# Nanobody mutations against a bacterial TNase-like domain-containing protein

Target, a bacterial TNase-like domain-containing protein: MIGAVIMCLVVAASDADTVRCADGRRVRLAGISALERDGSCNSRPYCPAMRHKQAQPIAARLTLGRTIAFRVVGKSYDRDVGENKALRCALVQSGAAVEWPRYMRRYRLRGCGR

Starting nanobody, numbered sequentially along its chain: QVQLQESGGGLVQAGGSLRLSCAASGHTLSDYIVGWFRQAPGKEREFVGAISPSEGPTSYADSVKDRFTISRDNAKNTVYLEMNNLKPEDTAVYYCAAELLEIGILSPNNGTQYWGQGTQVTVSS

Co-folded model of the target and the binder:
């Protein structure tokens, strides 16, 4: 499982850091955090300013109907934690999510550098 | 640069089978995700299915699931779409597309991914 690539045809983007695939699989995007629907932030002090109401449509535009390859780097409850640098960096650049340094280091992810 | 060429299209009766090929030149497909898309007259291009570079994890549109199978043969630098139990609504031009796994995103209208030129599949009733 960890280290494997999964192919996700995205059919839902419930928030800016999680997508659902056509096969029912849920993928938590590795190394980033978005605000919860109620505005809470689990990645303090690294929290995006963008509220769920604005962030979710951006994530939907970037993911819905696309087929995305995710490298599985971990598990989080019922979700695979999946890495795709192009998607992660698009979300960070849009302001919909922020990089979470603890998990960027844990998963050995490269930042969205210049 | 990757150049993609589809082949294997044609006329087939409903219920029949057909295998399309997507052969690549200019670079190996071993580092690429490869997808199949189709476009029927008057409709937008739609996703059919895709395959990863190794071991072959796949993803399929619901409309073709259980009827279509994607496979790859890296030695021949070719990806296949095996279509079974064909229906008239499968009639379309079929395109293959490729994107580096490092980018890992395929979409029906992305101008930066590599595209083949298409092969016609016609399913008669």
């Amino acid at each position: 499982m960890i280290g494997a690539v999964i192919m996700c045809l995205v059919v839902a983007a419930s928030d800016a850091d999680t997508v659902r695939c056509a096969d029912g699989r849920r993928v938590r995007l590795a190394g980033i955090s978005a605000l919860e629907r109620d505005g809470s932030c689990n990645s303090r002090p690294y929290c995006p300013a963008m509220r769920h109401k604005q962030a979710q449509p951006i994530a939907a535009r970037l993911t819905l109907g696309r087929t995305i390859a995710f490298r599985v780097v971990g598990k989080s409850y019922d979700r695979d934690v999946g890495e795709n640098k192009a998607l992660r960096c698009a979300l960070v650049q849009s302001g919909a999510a922020v990089e979470w340094p603890r998990y960027m280091r844990r998963y050995r992810l490269r930042g969205c550098g210049r | 640069q990757v150049q993609l060429q589809e082949s294997g299209g044609g006329l087939v009766q409903a219920g029949g089978s057909l295998r399309l090929s997507c052969a690549a030149s200019g670079h190996t497909l071993s580092d690429y995700i490869v997808g199949w898309f189709r476009q029927a007259p008057g409709k937008e291009r739609e996703f059919v299915g895709a395959i990863s570079p190794s071991e072959g994890p796949t993803s399929y549109a619901d409309s073709v699931k259980d009827r279509f199978t994607i496979s790859r043969d890296n030695a021949k630098n070719t990806v296949y779409l095996e279509m079974n139990n064909l229906k008239p609504e499968d009639t379309a031009v079929y395109y293959c597309a490729a994107e580096l796994l490092e980018i890992g995103i395929l979409s029906p209208n992305n101008g930066t991914q590599y595209w083949g030129q298409g092969t016609q599949v016609t399913v008669s009733s």

All structures here are computed, so every effect on binding is a prediction rather than a measurement.

## Step 1: L106V

L106V, in CDR3, lowers predicted affinity, so the starting design remains the running best. The binder's Leu106 makes a backbone-to-backbone hydrogen bond with target Thr67. Valine keeps that bond and adds packing against the same threonine, so the contacts do not explain the loss. Branching closer to the backbone may suit the loop less well.

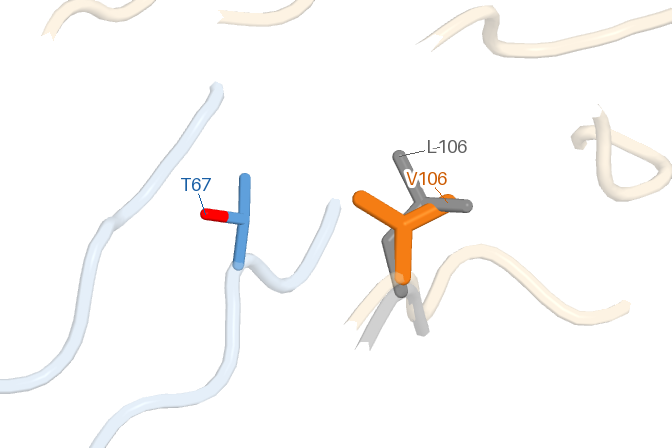
L106V beside target Thr67, with the old side chain in gray, the new one in orange and the target in blue. The close-ups each come from a single predicted structure, whose polar contacts are dashed; some don't hold up in repeat predictions, and the text doesn't count them.

## Step 2: G104R and I105L

With G104R and I105L together in CDR3, predicted affinity is far lower, and both are dropped. In the running best, the backbone of binder Gly104 hydrogen-bonds to target Ala69 and Asn84, while Ile105 rests against target Arg66 and Ile68. The variant cannot be placed reliably on the target. Either mutation could disturb this closely fitted stretch.

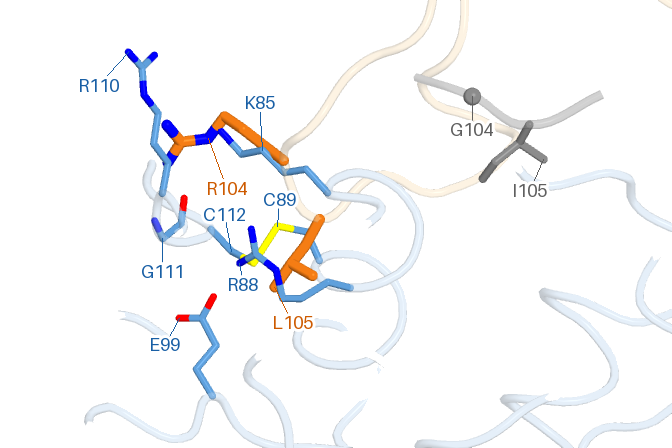
G104R and I105L laid onto the earlier pose, with target Lys85, Arg88, Cys89, Glu99 and Arg110 among the residues drawn.

## Step 3: L100D

L100D leaves predicted affinity about the same and is not kept. Neither leucine nor aspartate at this CDR3 position holds a lasting contact with the target, which may be why trading a hydrophobic side chain for a charged one matters so little.

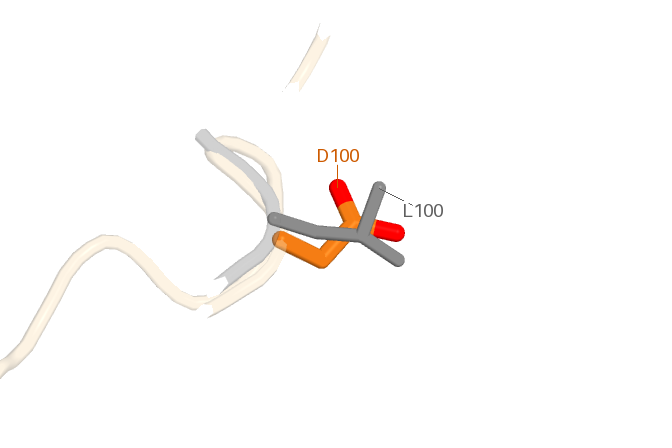
L100D, with no target residue near enough to draw.

## Step 4: S52L and I103D

Pairing S52L in CDR2 with I103D in CDR3 gives much lower predicted affinity, and neither is retained. Beforehand, binder Ser52 lies against target Met7, and the backbone of binder Ile103 hydrogen-bonds to target Asn84. Afterward, no dependable binding mode emerges. Leucine may crowd the methionine, or aspartate may unsettle the loop, but their effects cannot be separated.

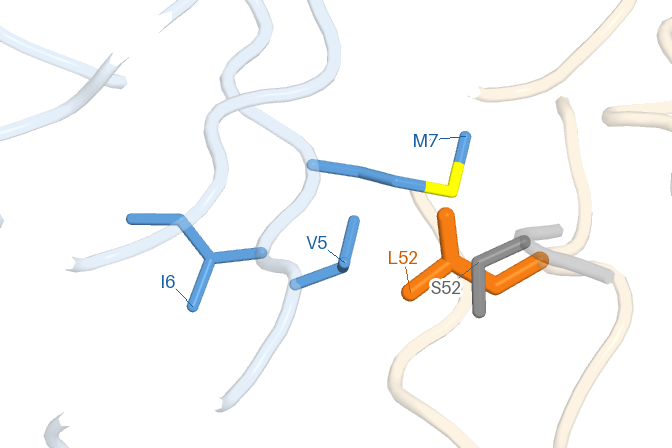
S52L with target Val5, Ile6 and Met7.

## Step 5: L106P

Predicted affinity is far lower with L106P, which is discarded. Proline lacks an amide hydrogen and restricts backbone geometry, so it plausibly disrupts the main-chain pairing between binder Leu106 and target Thr67. The variant's placement is too uncertain to confirm this. Together with the valine result, it suggests that this CDR3 position dislikes constraints near its backbone.

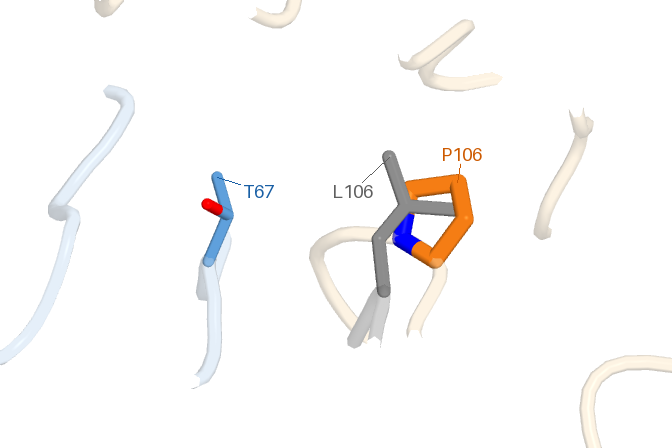
L106P superimposed on the earlier pose, next to target Thr67.

## Step 6: L101S

L101S, in CDR3, sharply lowers predicted affinity, so leucine stays. Binder Leu101 only grazes target Val5 and Ala69, yet with serine the nanobody has no well-defined position on the target. Such light contacts hardly account for so large a loss. The leucine may support the loop's shape or shelter a nonpolar patch in a way that a small polar residue cannot.

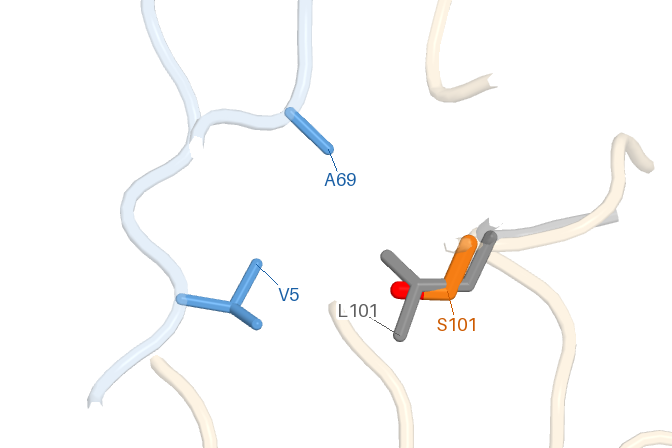
L101S with target Val5 and Ala69.

## Step 7: I103V and G104N

The CDR3 pair I103V and G104N has much lower predicted affinity and is set aside. Both original residues hydrogen-bond to target Asn84 through their backbones, and the glycine also pairs with the main chain of target Ala69. The variant yields no trustworthy interface. Valine shortens one side chain while asparagine adds bulk where there was none, and either could be responsible.

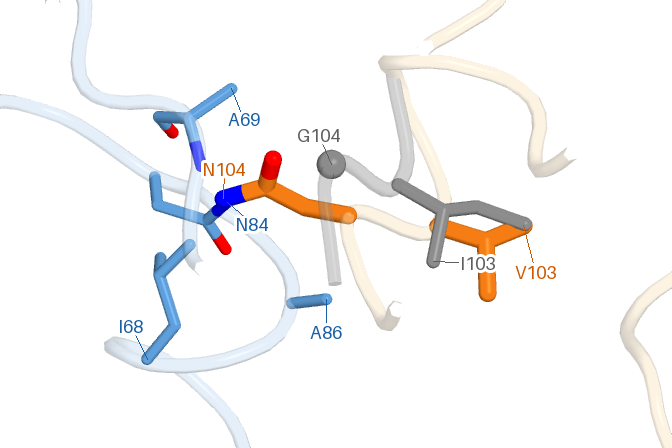
I103V and G104N laid onto the earlier pose, with target Ile68, Ala69, Asn84 and Ala86.

## Step 8: L101N and G104T

Combining L101N with G104T puts predicted affinity far below that of the running best, which stands. The binder's light Leu101 contact with target Val5 and Ala69, and its Gly104 backbone bonds, give way to an unresolved binding mode. Asparagine makes position 101 polar, as serine did, while branched threonine may strain the backbone at 104.

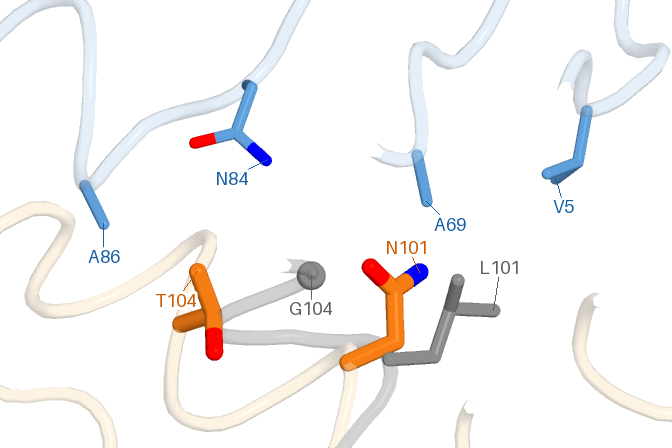
L101N and G104T overlaid on the earlier pose, with target Val5, Ala69, Asn84 and Ala86.

## Step 9: I105L

On its own, I105L makes predicted affinity far lower and is rejected. Binder Ile105 fits against target Arg66 and Ile68, whereas the leucine variant finds no reliable placement. The two side chains are isomers, so shape appears to matter beyond hydrophobicity. This mutation alone could account for step 2, which therefore says little about arginine at binder position 104.

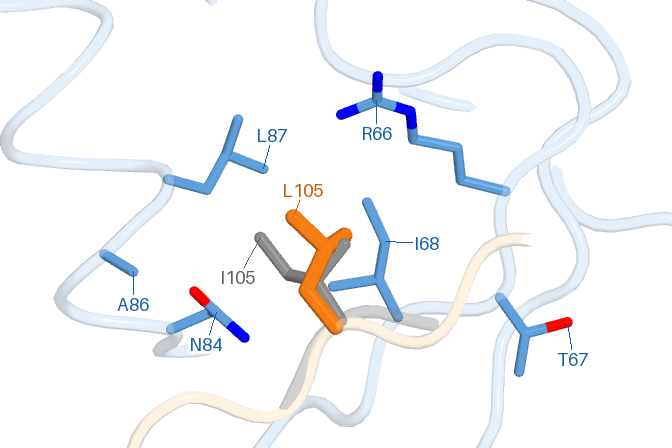
I105L among target Arg66, Thr67, Ile68, Asn84, Ala86 and Leu87.

## Step 10: T58N and G104Y

T58N in CDR2 and G104Y in CDR3 together yield much lower predicted affinity, and neither carries forward. Binder Thr58 only brushes target Met7, while Gly104 bonds to target Ala69 and Asn84. The mutated complex is too uncertain to read. A large aromatic ring in place of glycine seems the likelier cause, although this pair does not isolate it.

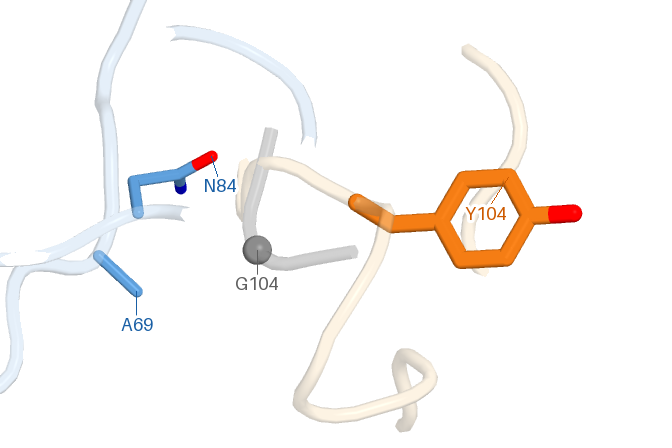
G104Y with target Ala69 and Asn84.

## Step 11: S59K

Predicted affinity falls steeply with S59K, so this CDR2 serine is retained. Binder Ser59 sits against target Met7, and with lysine there is no convincing bound arrangement. A long, positively charged side chain is probably hard to accommodate beside the nonpolar methionine.

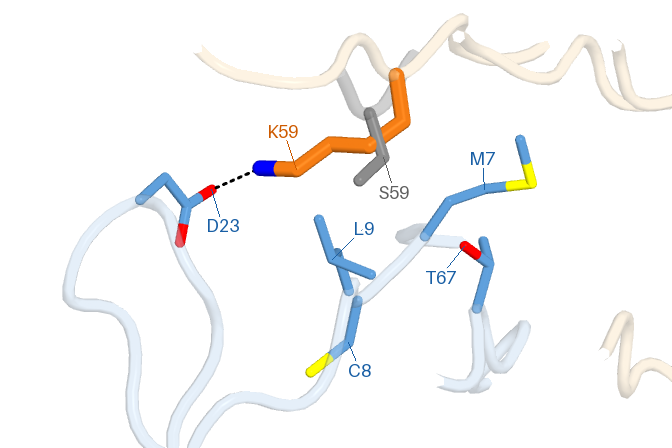
S59K with target Met7, Cys8, Leu9, Asp23 and Thr67.

## Step 12: L29I and P57G

With L29I in CDR1 and P57G in CDR2, predicted affinity is higher, and this variant becomes the running best. Binder position 29 has no persistent target contact in either form, and position 57 skims target Val5 and Met7 both before and after. The contacts thus leave the gain unexplained. Removing proline may relax CDR2, or isoleucine may adjust packing within the nanobody, but neither mutation can take the credit alone.

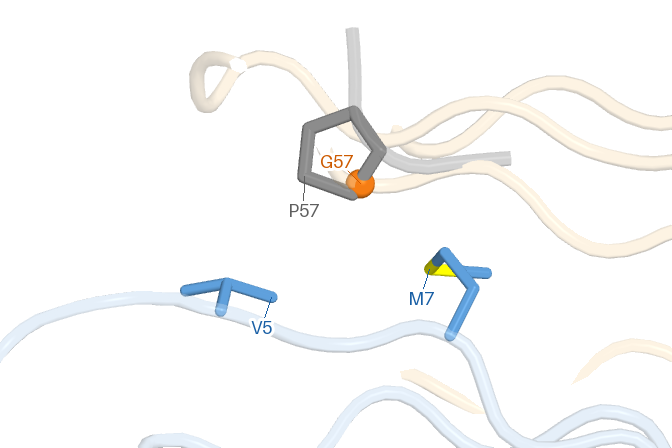
P57G with target Val5 and Met7.

## Step 13: D31N

D31N, in CDR1, makes no appreciable difference to predicted affinity and is not adopted. It removes a negative charge while preserving side-chain size. Neither residue engages the target consistently, so that charge seems unimportant to the interface.

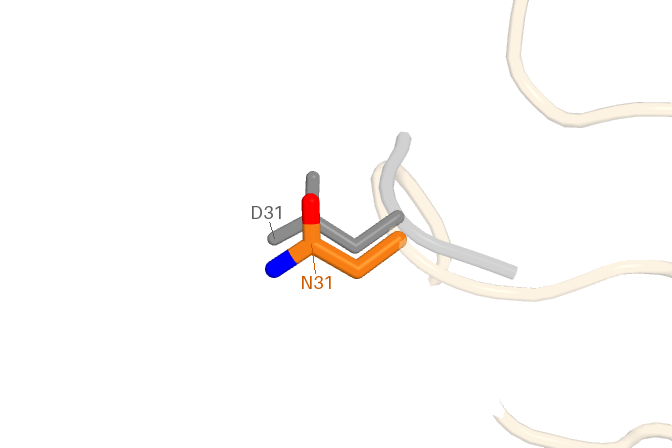
D31N, with no target residue close enough to show.

## Step 14: G57S

After G57S, predicted affinity is essentially unchanged, and the running best keeps glycine. Binder Gly57 lightly touches target Val5 and Met7, whereas serine forms a hydrogen bond to the backbone of that valine. The new bond brings no evident benefit, perhaps because it merely replaces bonds to water.

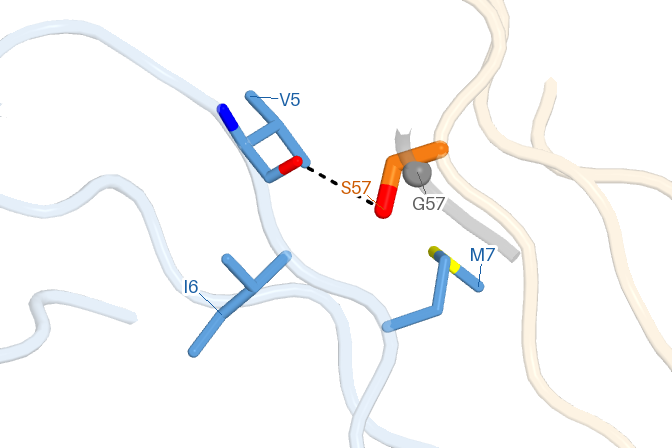
G57S with target Val5, Ile6 and Met7.

## Step 15: G104K

G104K gives far lower predicted affinity and is dropped. Where binder Gly104 bonds through its backbone to target Ala69 and Asn84, the lysine variant has no settled binding mode. Here the position changes alone, showing that replacing glycine can be enough for a large loss. Tight space or a backbone conformation that favors glycine would fit this result, as well as the paired variants carrying arginine, asparagine, threonine and tyrosine.

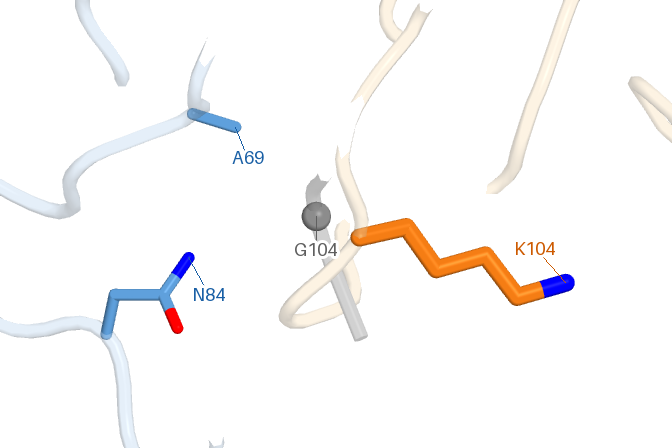
G104K with target Ala69 and Asn84.

## Step 16: G57A

Predicted affinity holds about level with G57A, which is not kept. Like glycine, alanine makes only glancing contact with target Val5 and Met7. Glycine, serine and alanine all fare similarly, so any contribution from binder position 57 in step 12 more likely comes from losing proline than from glycine's particular flexibility.

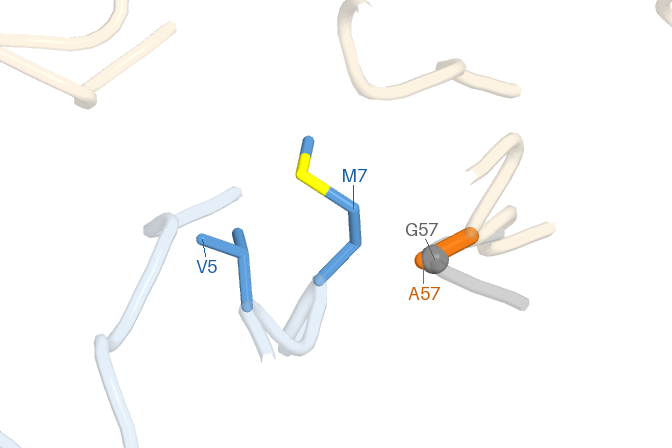
G57A with target Val5 and Met7.

## Step 17: N110G

N110G, in CDR3, raises predicted affinity and joins the running best. Neither asparagine nor glycine here maintains contact with the target, and elsewhere the model loses packing between binder Leu101 and target Val5. These contacts do not explain the improvement. Glycine may let the loop reach its bound shape with less strain.

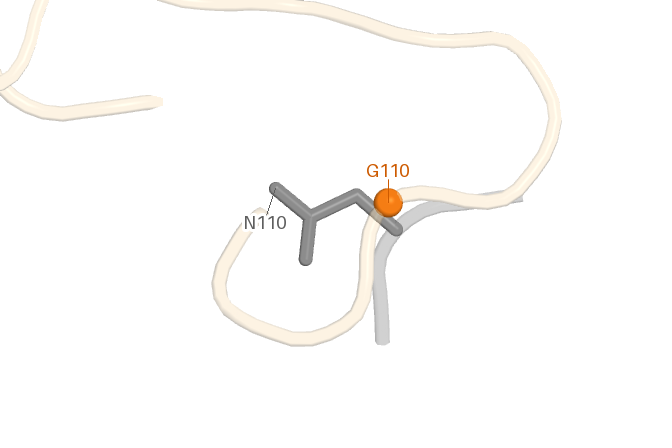
N110G, with no target residue within drawing range.

## Step 18: E55G

Predicted affinity is higher with E55G, and the mutation is carried forward. This CDR2 position has no stable target contact before or after, but nearby binder Ser52 gains packing against target Val5. The benefit may be indirect, with removal of the charged glutamate side chain letting the loop settle against the target's nonpolar strand.

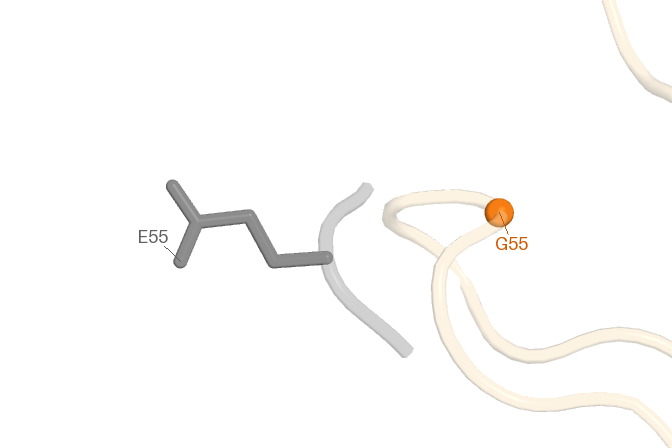
E55G with the old binder laid onto the new pose and no target residue near enough to draw.

## Step 19: I105E and S107G

Together, I105E and S107G in CDR3 make predicted affinity much lower, leaving the running best unchanged. Binder Glu105 still lies against target Arg66 and adds a salt bridge to it, but loses isoleucine's contact with target Ile68. Binder Gly107 gives up serine's packing against that arginine.

Elsewhere, binder Ile33 gains contact with target Ala69, while binder Ile103 loses its backbone hydrogen bond to target Asn84. The new interactions apparently fail to make up for the lost ones, though the cost cannot be assigned to either mutation alone.

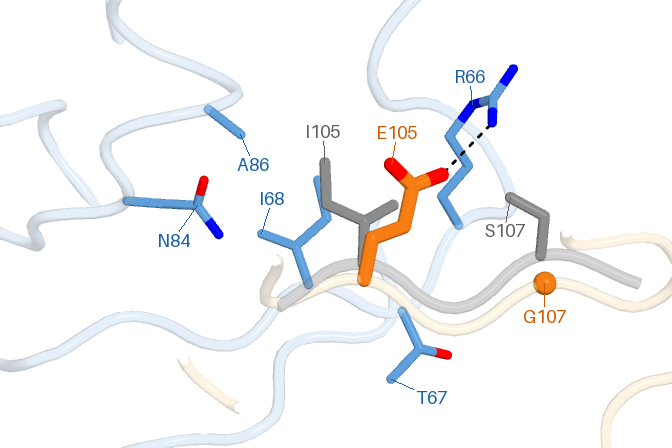
I105E and S107G with target Arg66, Thr67, Ile68, Asn84 and Ala86.

## Final design: L29I, E55G, P57G and N110G

The overall best is the design from step 18, with far higher predicted affinity than the starting nanobody and a confidently modelled interface.

Final sequence: QVQLQESGGGLVQAGGSLRLSCAASGHTISDYIVGWFRQAPGKEREFVGAISPSGGGTSYADSVKDRFTISRDNAKNTVYLEMNNLKPEDTAVYYCAAELLEIGILSPNGGTQYWGQGTQVTVSS

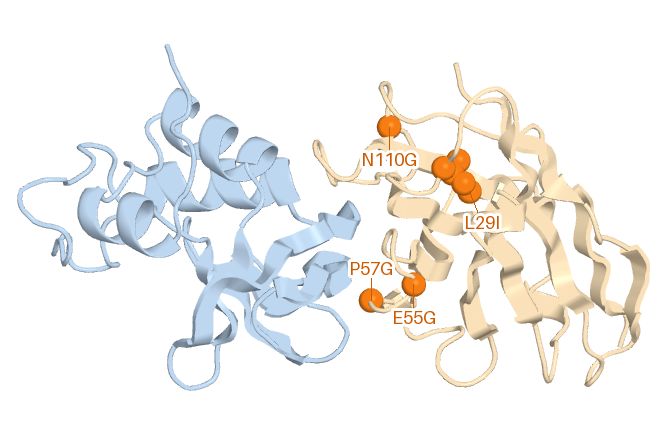
The whole final complex, with the target in pale blue, the binder in pale orange and side chains that differ from the start as orange spheres.

## What this target wants from a binder

The predictions favor a CDR3 that pairs its backbone with a target strand. Binder Gly104 and Leu106 hydrogen-bond to the main chain of target Ala69 and Thr67, respectively, and the backbones of binder Ile103 and Gly104 also bond to target Asn84. Among the residues tried, glycine is preferred at 104 and leucine at 106. Position 105 favors isoleucine, fitted against target Arg66 and Ile68, with binder Ser107 also meeting the arginine. Position 101 favors hydrophobic leucine beside target Val5.

A nonpolar target strand supplies most of the remaining interface. Binder Ile33, Ser52 and Ser59 gather around target Met7, and the nanobody's framework Phe47 covers target Leu9 and Thr67. In the final model, binder Ser52 also reaches target Val5, and Ser59 hydrogen-bonds to the backbone of target Leu9. A small side chain appears favored at 59 and possibly at 52. Binder positions 52, 103 and 107 change only in paired mutations, and 33 and 47 are untested, so their preferences are less certain.

The predictions argue against bulk at binder position 104, polar residues at 101, lysine at 59, valine or proline at 106, and even leucine at 105. An added hydrogen bond or salt bridge does not guarantee higher predicted affinity. The favored designs preserve the central contacts and change loop positions that touch the target little or not at all, mostly to glycine.